# Point mutations in a minibinder against a staphylococcal DUF1722 protein

The binder covered a largely helical surface of a DUF1722 domain-containing protein from Staphylococcus, where basic and acidic side chains lay among exposed aliphatic and aromatic ones. All structures and outcomes described here were computed, and none was measured experimentally.

Target sequence: MKEITKIQKYWHYQKYNVMMRDYRDYLHIKTIIKHGATYEELIQAIDTILQKPIGHKAFINTFQHLWGYFKKEATIEEKEHYLQIMDLLESQSTHYTSYIHFIQQLIQKYNNQYLYQSAIMDIS

Starting binder sequence: DVEKLERFLATSAEAMARYRRVREEAAAEGASPEESARRIEPFFDEMTAIPDEHFGPDIGESNDF

Predicted structure:
Amino acid sequence: MKEITKIQKYWHYQKYNVMMRDYRDYLHIKTIIKHGATYEELIQAIDTILQKPIGHKAFINTFQHLWGYFKKEATIEEKEHYLQIMDLLESQSTHYTSYIHFIQQLIQKYNNQYLYQSAIMDIS
Amino acid sequence: DVEKLERFLATSAEAMARYRRVREEAAAEGASPEESARRIEPFFDEMTAIPDEHFGPDIGESNDF
């Protein structure tokens, strides 16, 4: 497999893991890829980022981006659940895993092939 | 950039505060589930528009970089 293909697949897999740590780190990875980072450099940079805890503001941003894949298809009940989670996040809830499980359920229900390949599916 | 993220989060928090108020008012009035859903429906449209306004096309759908 060509190096650029490995880079693209790994970034696709990890981008939301990185984004929920810190949005600046997400932008940093995009920049090093654009400027010719090797696959090994990419792995090392992401490994360092993923040692950080989930950032609350970064998670809110990431959660809304993930929800965006389903906004046109979601039922009224799912939309209400989304807003309920947003209310909890704005009230400083840190139950991130349960909110990720909600996204995983949407990915499975609506068979989103792009997101099936994300590390989001591997969070338990 | 970081400033864009902060504006996005502030706008989102303000919209959520309005949503919370509408939800609480509907509950206090004993609104039916259908009436409550009608009152909150505009917030789905508003919340949907906020990410697009701040980030453009969804960064996850077709853009790997």

The 65-residue binder met this surface with two helices and a C-terminal loop. Each mutant was made from, and compared with, the best design up to that point, termed the template. The starting design was the first template.

## Leu9Tyr

Leu9, in the binder's first helix, rested against target Lys57 and Ile60 and was replaced with tyrosine. The predicted effect was negative. The mutant could not be placed reliably on the target, so its contacts were unknown, but a phenol ring may have been too large for the space that leucine occupied.

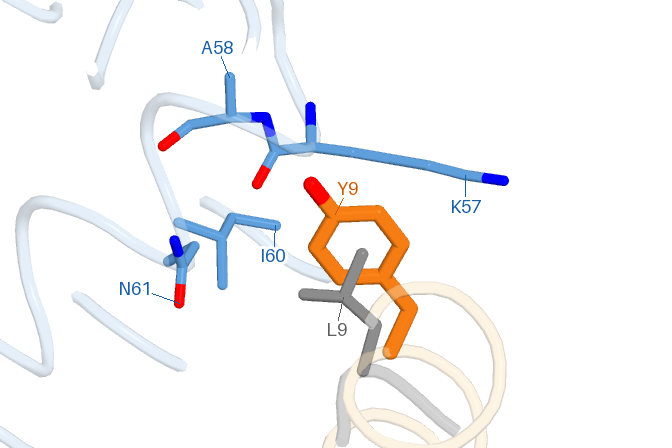
Binder mutation Leu9Tyr, with the old side chain in gray, the new one in orange, and target Lys57, Ala58, Ile60 and Asn61 in blue. In every panel, a dashed line is a polar contact in that particular model; the description keeps to bonds found in a majority of the models.

## Arg20His

Histidine replaced binder Arg20, a first-helix residue that formed a salt bridge with target Asp87. This mutant scored below the template, and its binding mode was uncertain. Shorter and mostly uncharged at neutral pH, histidine was probably unable to maintain the ion pair.

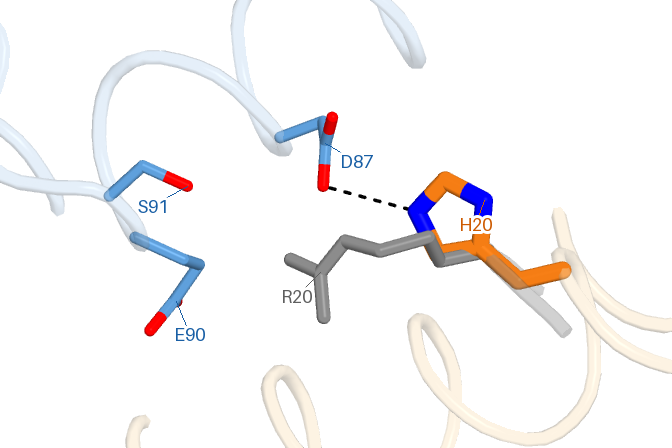
Arg20His beside target Asp87, Glu90 and Ser91.

## Ile40Ala

In the binder's second helix, Ile40 lay against target Glu80 and was shortened to alanine. The predicted effect was strongly negative, and no dependable complex emerged. The lost hydrophobic bulk may have supported the interface, the packing between the binder's own helices, or both.

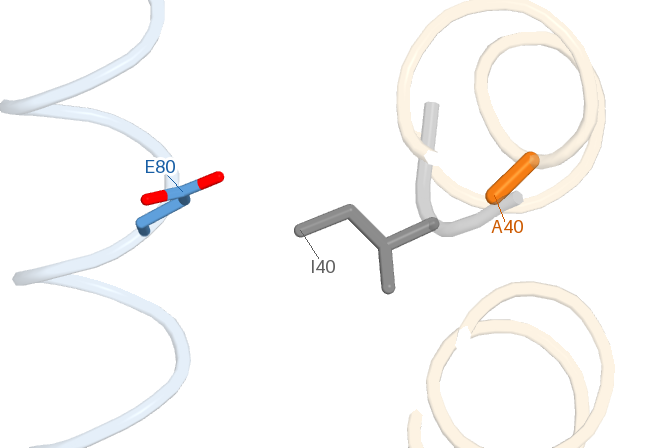
Ile40Ala with target Glu80.

## Asp64Ile

Asp64, in the binder's terminal loop, only grazed target Lys15. With isoleucine in its place, the design scored below the template and had no well-defined position on the target. So marginal a contact hardly explained the result, although a hydrophobic side chain may have been ill suited to these polar surroundings.

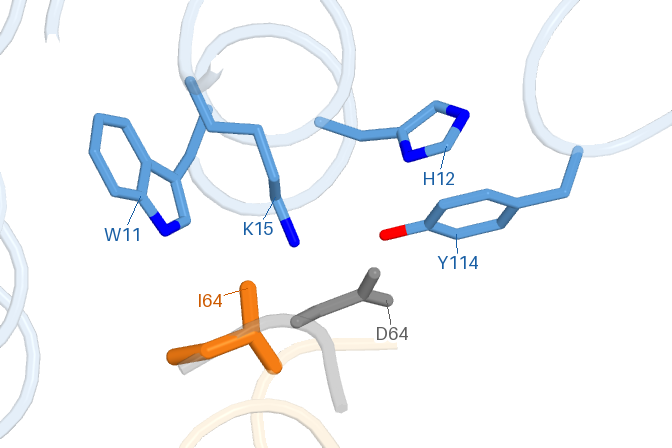
Asp64Ile near target Trp11, His12, Lys15 and Tyr114.

## Arg20Glu

Binder Arg20, the partner of target Asp87, was next changed to glutamate. The charge reversal had a negative predicted effect. No trustworthy contacts could be assigned, but placing a carboxylate near target Asp87 and Glu90 plausibly turned attraction into repulsion.

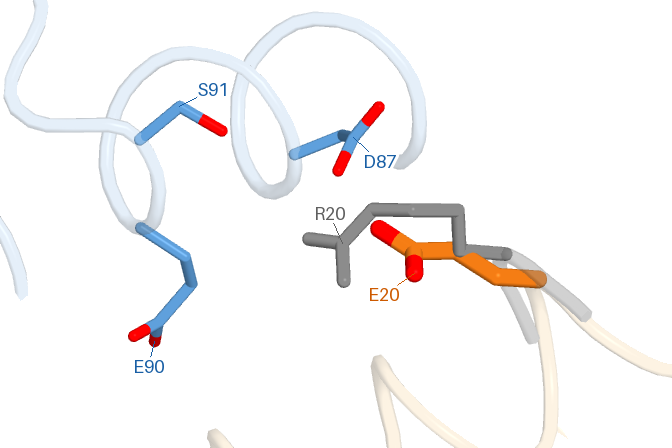
Arg20Glu with target Asp87, Glu90 and Ser91.

## Arg23Ala

Arg23, one turn further along the binder's first helix, also formed a salt bridge with target Asp87. Its alanine mutant scored below the template, leaving the arrangement of the two chains in doubt. The result suggested that binder Arg20 alone did not make up for the missing charge.

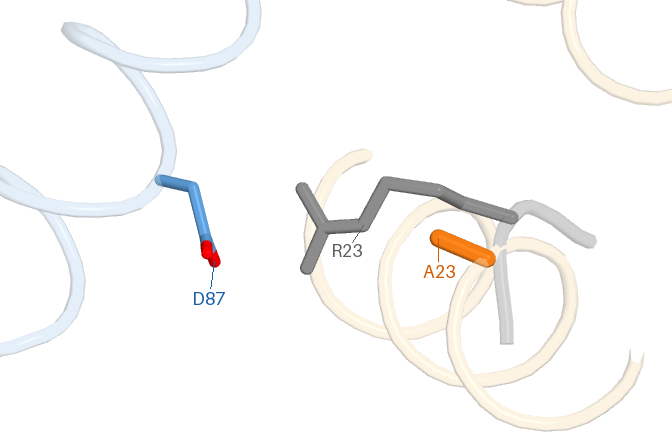
Arg23Ala opposite target Asp87.

## Ser12Asn

Asparagine was substituted for binder Ser12, which was hydrogen bonded from the first helix to target Gln64. The predicted effect was negative, with no reliable bound geometry. Although asparagine can also form hydrogen bonds, its larger amide may not have fitted where the small hydroxyl did.

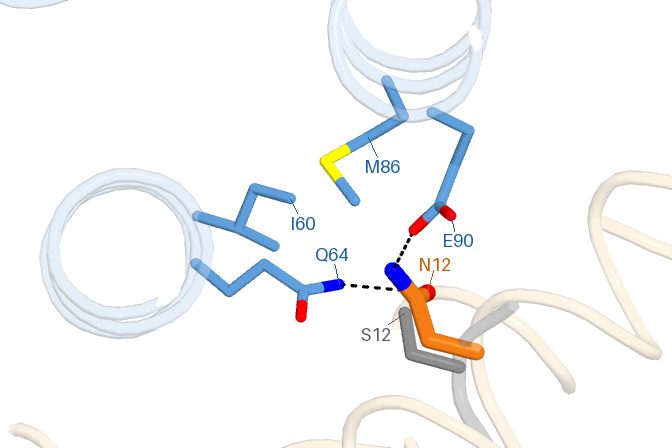
Ser12Asn among target Ile60, Gln64, Met86 and Glu90.

## Leu9Phe

Binder Leu9, in contact with target Lys57 and Ile60, was changed to phenylalanine. The mutant scored below the template and could not be positioned with confidence. Because tyrosine had behaved similarly, the bulky, rigid ring was a likelier cause than the tyrosine hydroxyl.

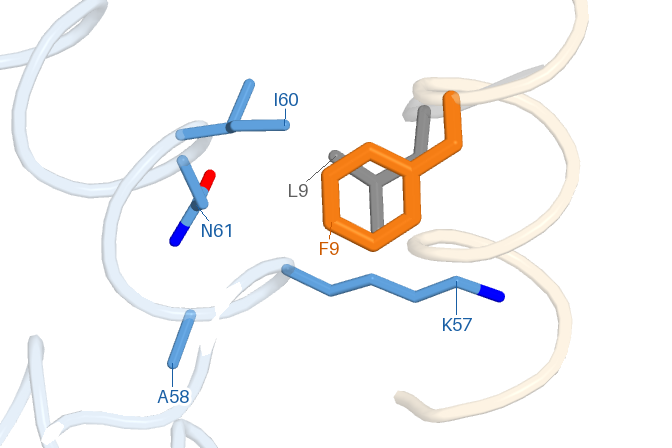
Leu9Phe with target Lys57, Ala58, Ile60 and Asn61.

## Arg23His

Histidine took the place of binder Arg23, which paired with target Asp87. A negative effect was predicted, and the interface was poorly defined. A polar side chain was apparently insufficient here without the reach and positive charge of arginine.

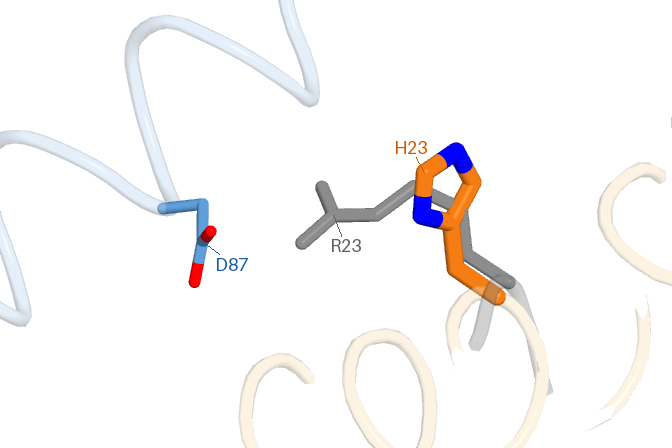
Arg23His with target Asp87.

## Arg23Gly

The same binder arginine, salt bridged to target Asp87 in the template, was mutated to glycine. This design also scored below the template and gave no credible placement. Loss of the ion pair was the simplest explanation common to alanine, histidine and glycine, and glycine may additionally have loosened the helix.

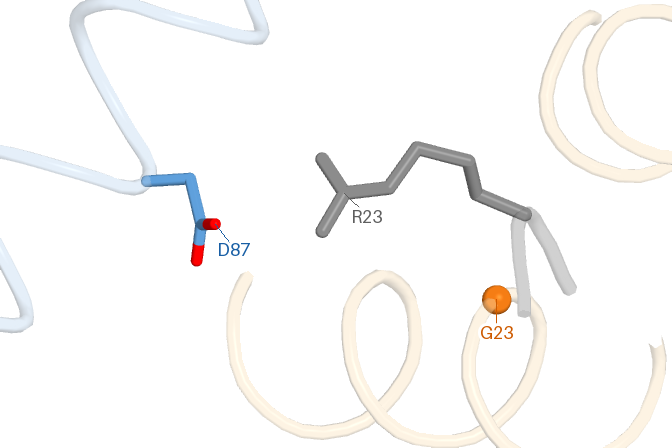
Arg23Gly beside target Asp87.

## Glu61Ala

Glu61, in the binder's loop, made a backbone hydrogen bond to target Tyr69 and was replaced with alanine. The predicted effect was positive, and the mutant became the template. Ala61 only brushed Tyr69, so its contacts did not account for the gain. Removing the carboxylate may have allowed the loop to settle differently.

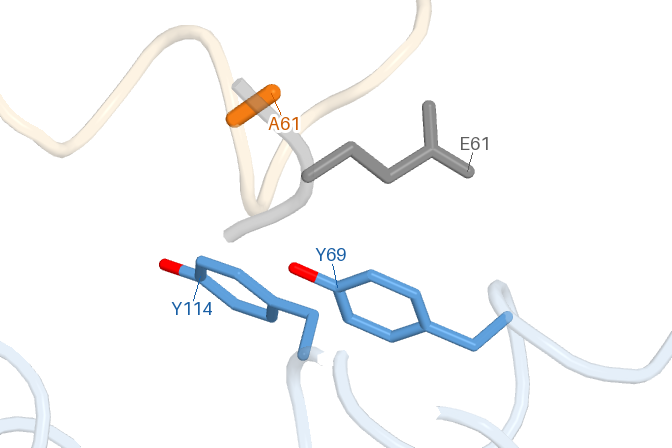
Glu61Ala near target Tyr69 and Tyr114.

## Met16Phe

On the Glu61Ala template, phenylalanine replaced Met16, which projected from the first helix among target Leu83, Met86, Asp87 and Glu90. The mutant scored far below the template, and its bound orientation was unresolved. Flexible methionine could probably follow the contours of this site in a way that a broad ring could not.

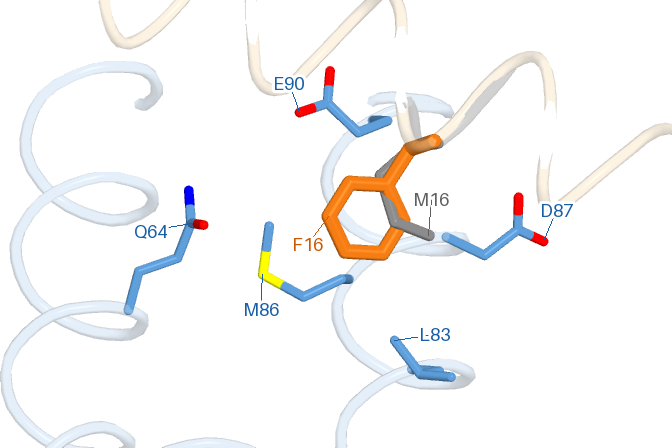
Met16Phe among target Gln64, Leu83, Met86, Asp87 and Glu90.

## Ala37Pro

Ala37, in the binder's second helix, made only glancing contact with target Glu80 in this template and was changed to proline. The predicted effect was strongly negative, and the modelled complex was unreliable. Proline lacks a backbone amide hydrogen and restricts backbone geometry, so distortion of the helix was a more plausible cause than any lost contact.

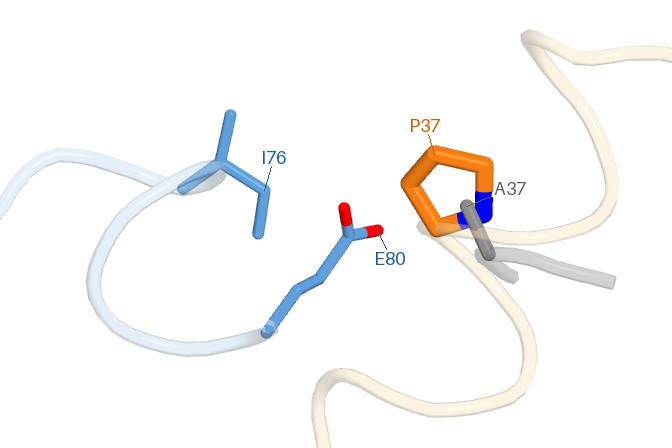
Ala37Pro with target Ile76 and Glu80.

## Val2Trp

At the start of the binder's first helix, Val2 leaned on target Arg24. Exchanging it for tryptophan gave a design that scored below the template, with no clear mode of binding. Tryptophan can stack on arginine, but here the indole may have been too large to accommodate.

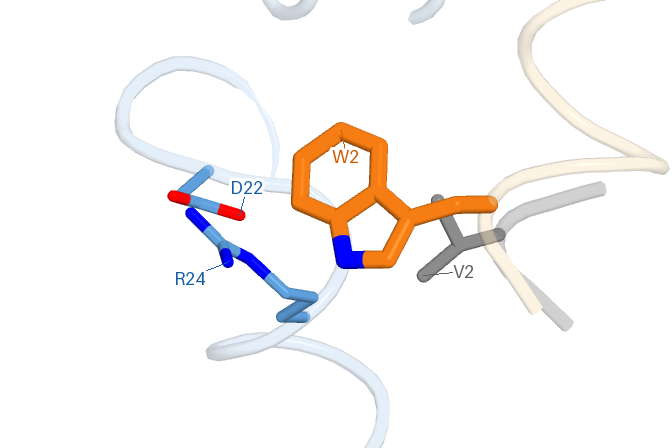
Val2Trp beside target Asp22 and Arg24.

## Val2Ile

Binder Val2, still against target Arg24, was then changed to isoleucine. This mutant scored above the template and replaced it, carrying Glu61Ala forward as well. Ile2 kept the Arg24 contact, while binder Phe55 lost its contact with target Tyr23. A slightly longer branched side chain may have fitted the aliphatic part of the arginine better, although no new partner appeared to explain the gain.

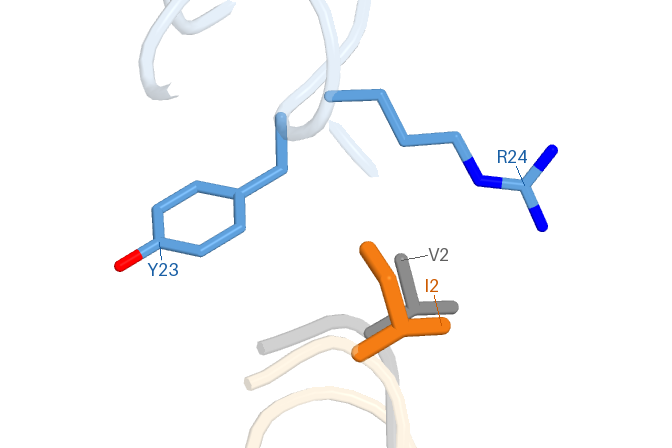
Val2Ile beside target Tyr23 and Arg24.

## Pro51Ser

Pro51, in the binder's second helix, lay at the edge of contact with target Gln64 and was mutated to serine. The predicted effect was strongly positive, and the mutation joined Val2Ile and Glu61Ala in the template.

Ser51 lay against target Lys71 and formed a hydrogen bond with it. Elsewhere, binder Leu9, Met47 and Phe55 gained contacts with target Asn61, Tyr82 and Gln64, respectively, while binder Phe8, Met47 and Thr48 lost those with target Asn61, Leu83 and Lys71. The benefit may have come from the new hydrogen bond, from resettling of a helix freed of proline, or from both.

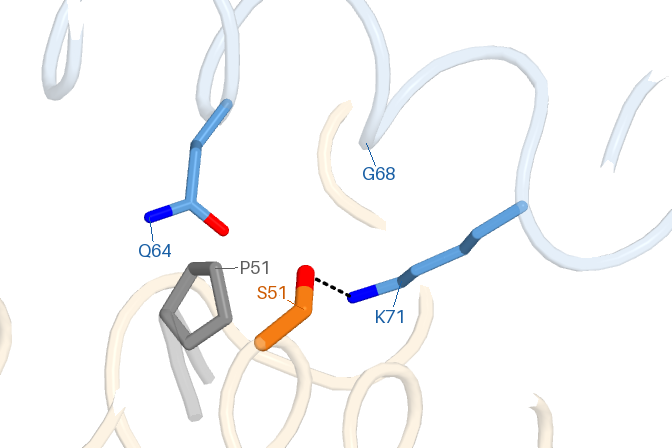
Pro51Ser with target Gln64, Gly68 and Lys71.

## Phe8Asn

Asparagine replaced binder Phe8, a first-helix residue resting on target Gln64. The predicted effect was essentially neutral, and the template was retained. Asn8 had no persistent partner on the target, but binder Ile2 gained contact with target Tyr23, and binder Met47 with target Leu83. Either the ring contributed little or these adjustments offset its loss.

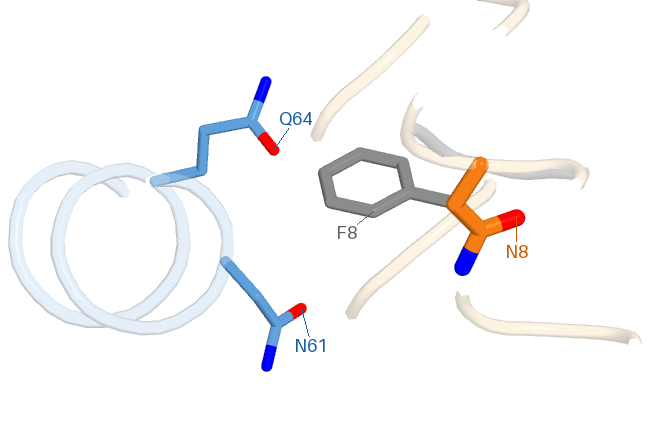
Phe8Asn near target Asn61 and Gln64.

## Ile40Asn

Binder Ile40, by now only skimming target Glu80 and Leu83, was changed to asparagine. The mutant scored below the template. Asn40 kept a faint contact with Leu83, and binder Asp58 gained a salt bridge with target Lys72. Together with the alanine result, this suggested a need for hydrophobic bulk at position 40, perhaps to support the binder's own fold.

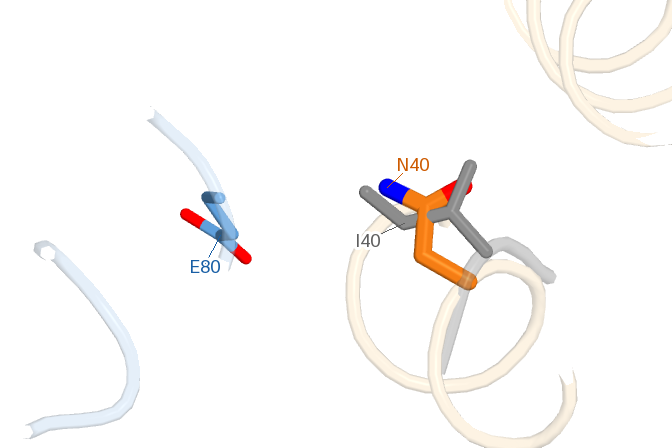
Ile40Asn with target Glu80.

## Met16Leu

Leucine was substituted for binder Met16, which touched target Leu83, Met86, Asp87 and Glu90. The predicted effect was negative, and methionine was kept. Leu16 still reached Met86 and Glu90 but no longer rested on Leu83 or Asp87. As with phenylalanine, hydrophobicity alone seemed unable to replace a long, unbranched chain.

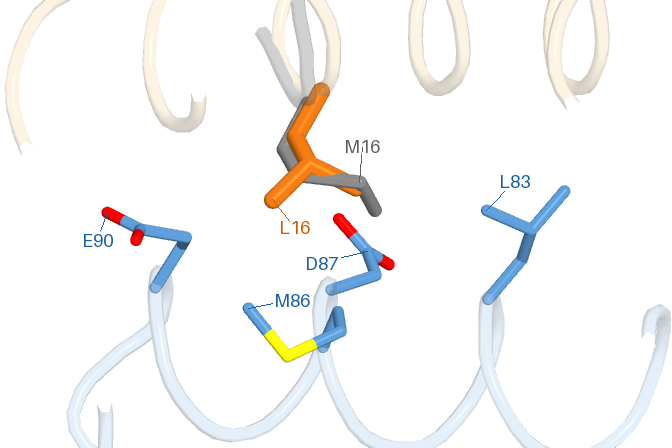
Met16Leu among target Leu83, Met86, Asp87 and Glu90.

## Final design: Val2Ile, Pro51Ser and Glu61Ala

The best design carried Val2Ile, Pro51Ser and Glu61Ala. It scored far above the starting design, and its interface was predicted with confidence.

Final binder sequence: DIEKLERFLATSAEAMARYRRVREEAAAEGASPEESARRIEPFFDEMTAISDEHFGPDIGASNDF

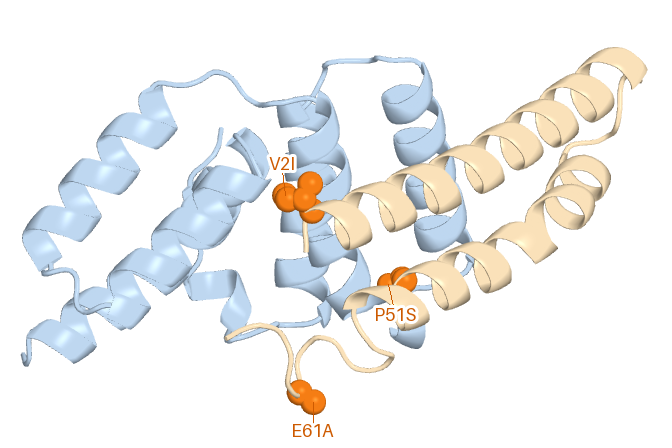
The whole final complex, with the target in pale blue, the binder in pale orange and the side chains changed by Val2Ile, Pro51Ser and Glu61Ala as orange spheres.

## What the predictions favored on this target

Along the binder's first helix, the predictions favored aliphatic side chains of closely matched size: isoleucine at position 2 against target Arg24, leucine at 9 against target Lys57, Ile60 and Asn61, and methionine at 16 among target Leu83, Met86, Asp87 and Glu90. They also favored a small serine at 12, hydrogen bonded to target Gln64, and arginines at both 20 and 23, paired with target Asp87. The ring of binder Phe8 appeared dispensable.

In the second helix and loop, the preferred residues were a bulky hydrophobic isoleucine at 40, serine at 51 facing target Lys71, alanine at 61 and aspartate at 64, which in the final model hydrogen bonded to target Tyr16, His65, Tyr69 and Tyr114. Other modelled contacts were not tested by mutation. Binder Phe44 covered target Ile76, Lys79, Glu80 and Leu83, binder Asp52 paired with target Lys71 and Lys72, and binder Phe55 and Ile59 lay against target His65.

The predictions disfavored aromatic rings at binder positions 2, 9 and 16, leucine at 16, asparagine at 12, loss of the arginine at 20 or 23, a small or polar residue at 40, isoleucine at 64, and proline at 37 or 51 in the second helix.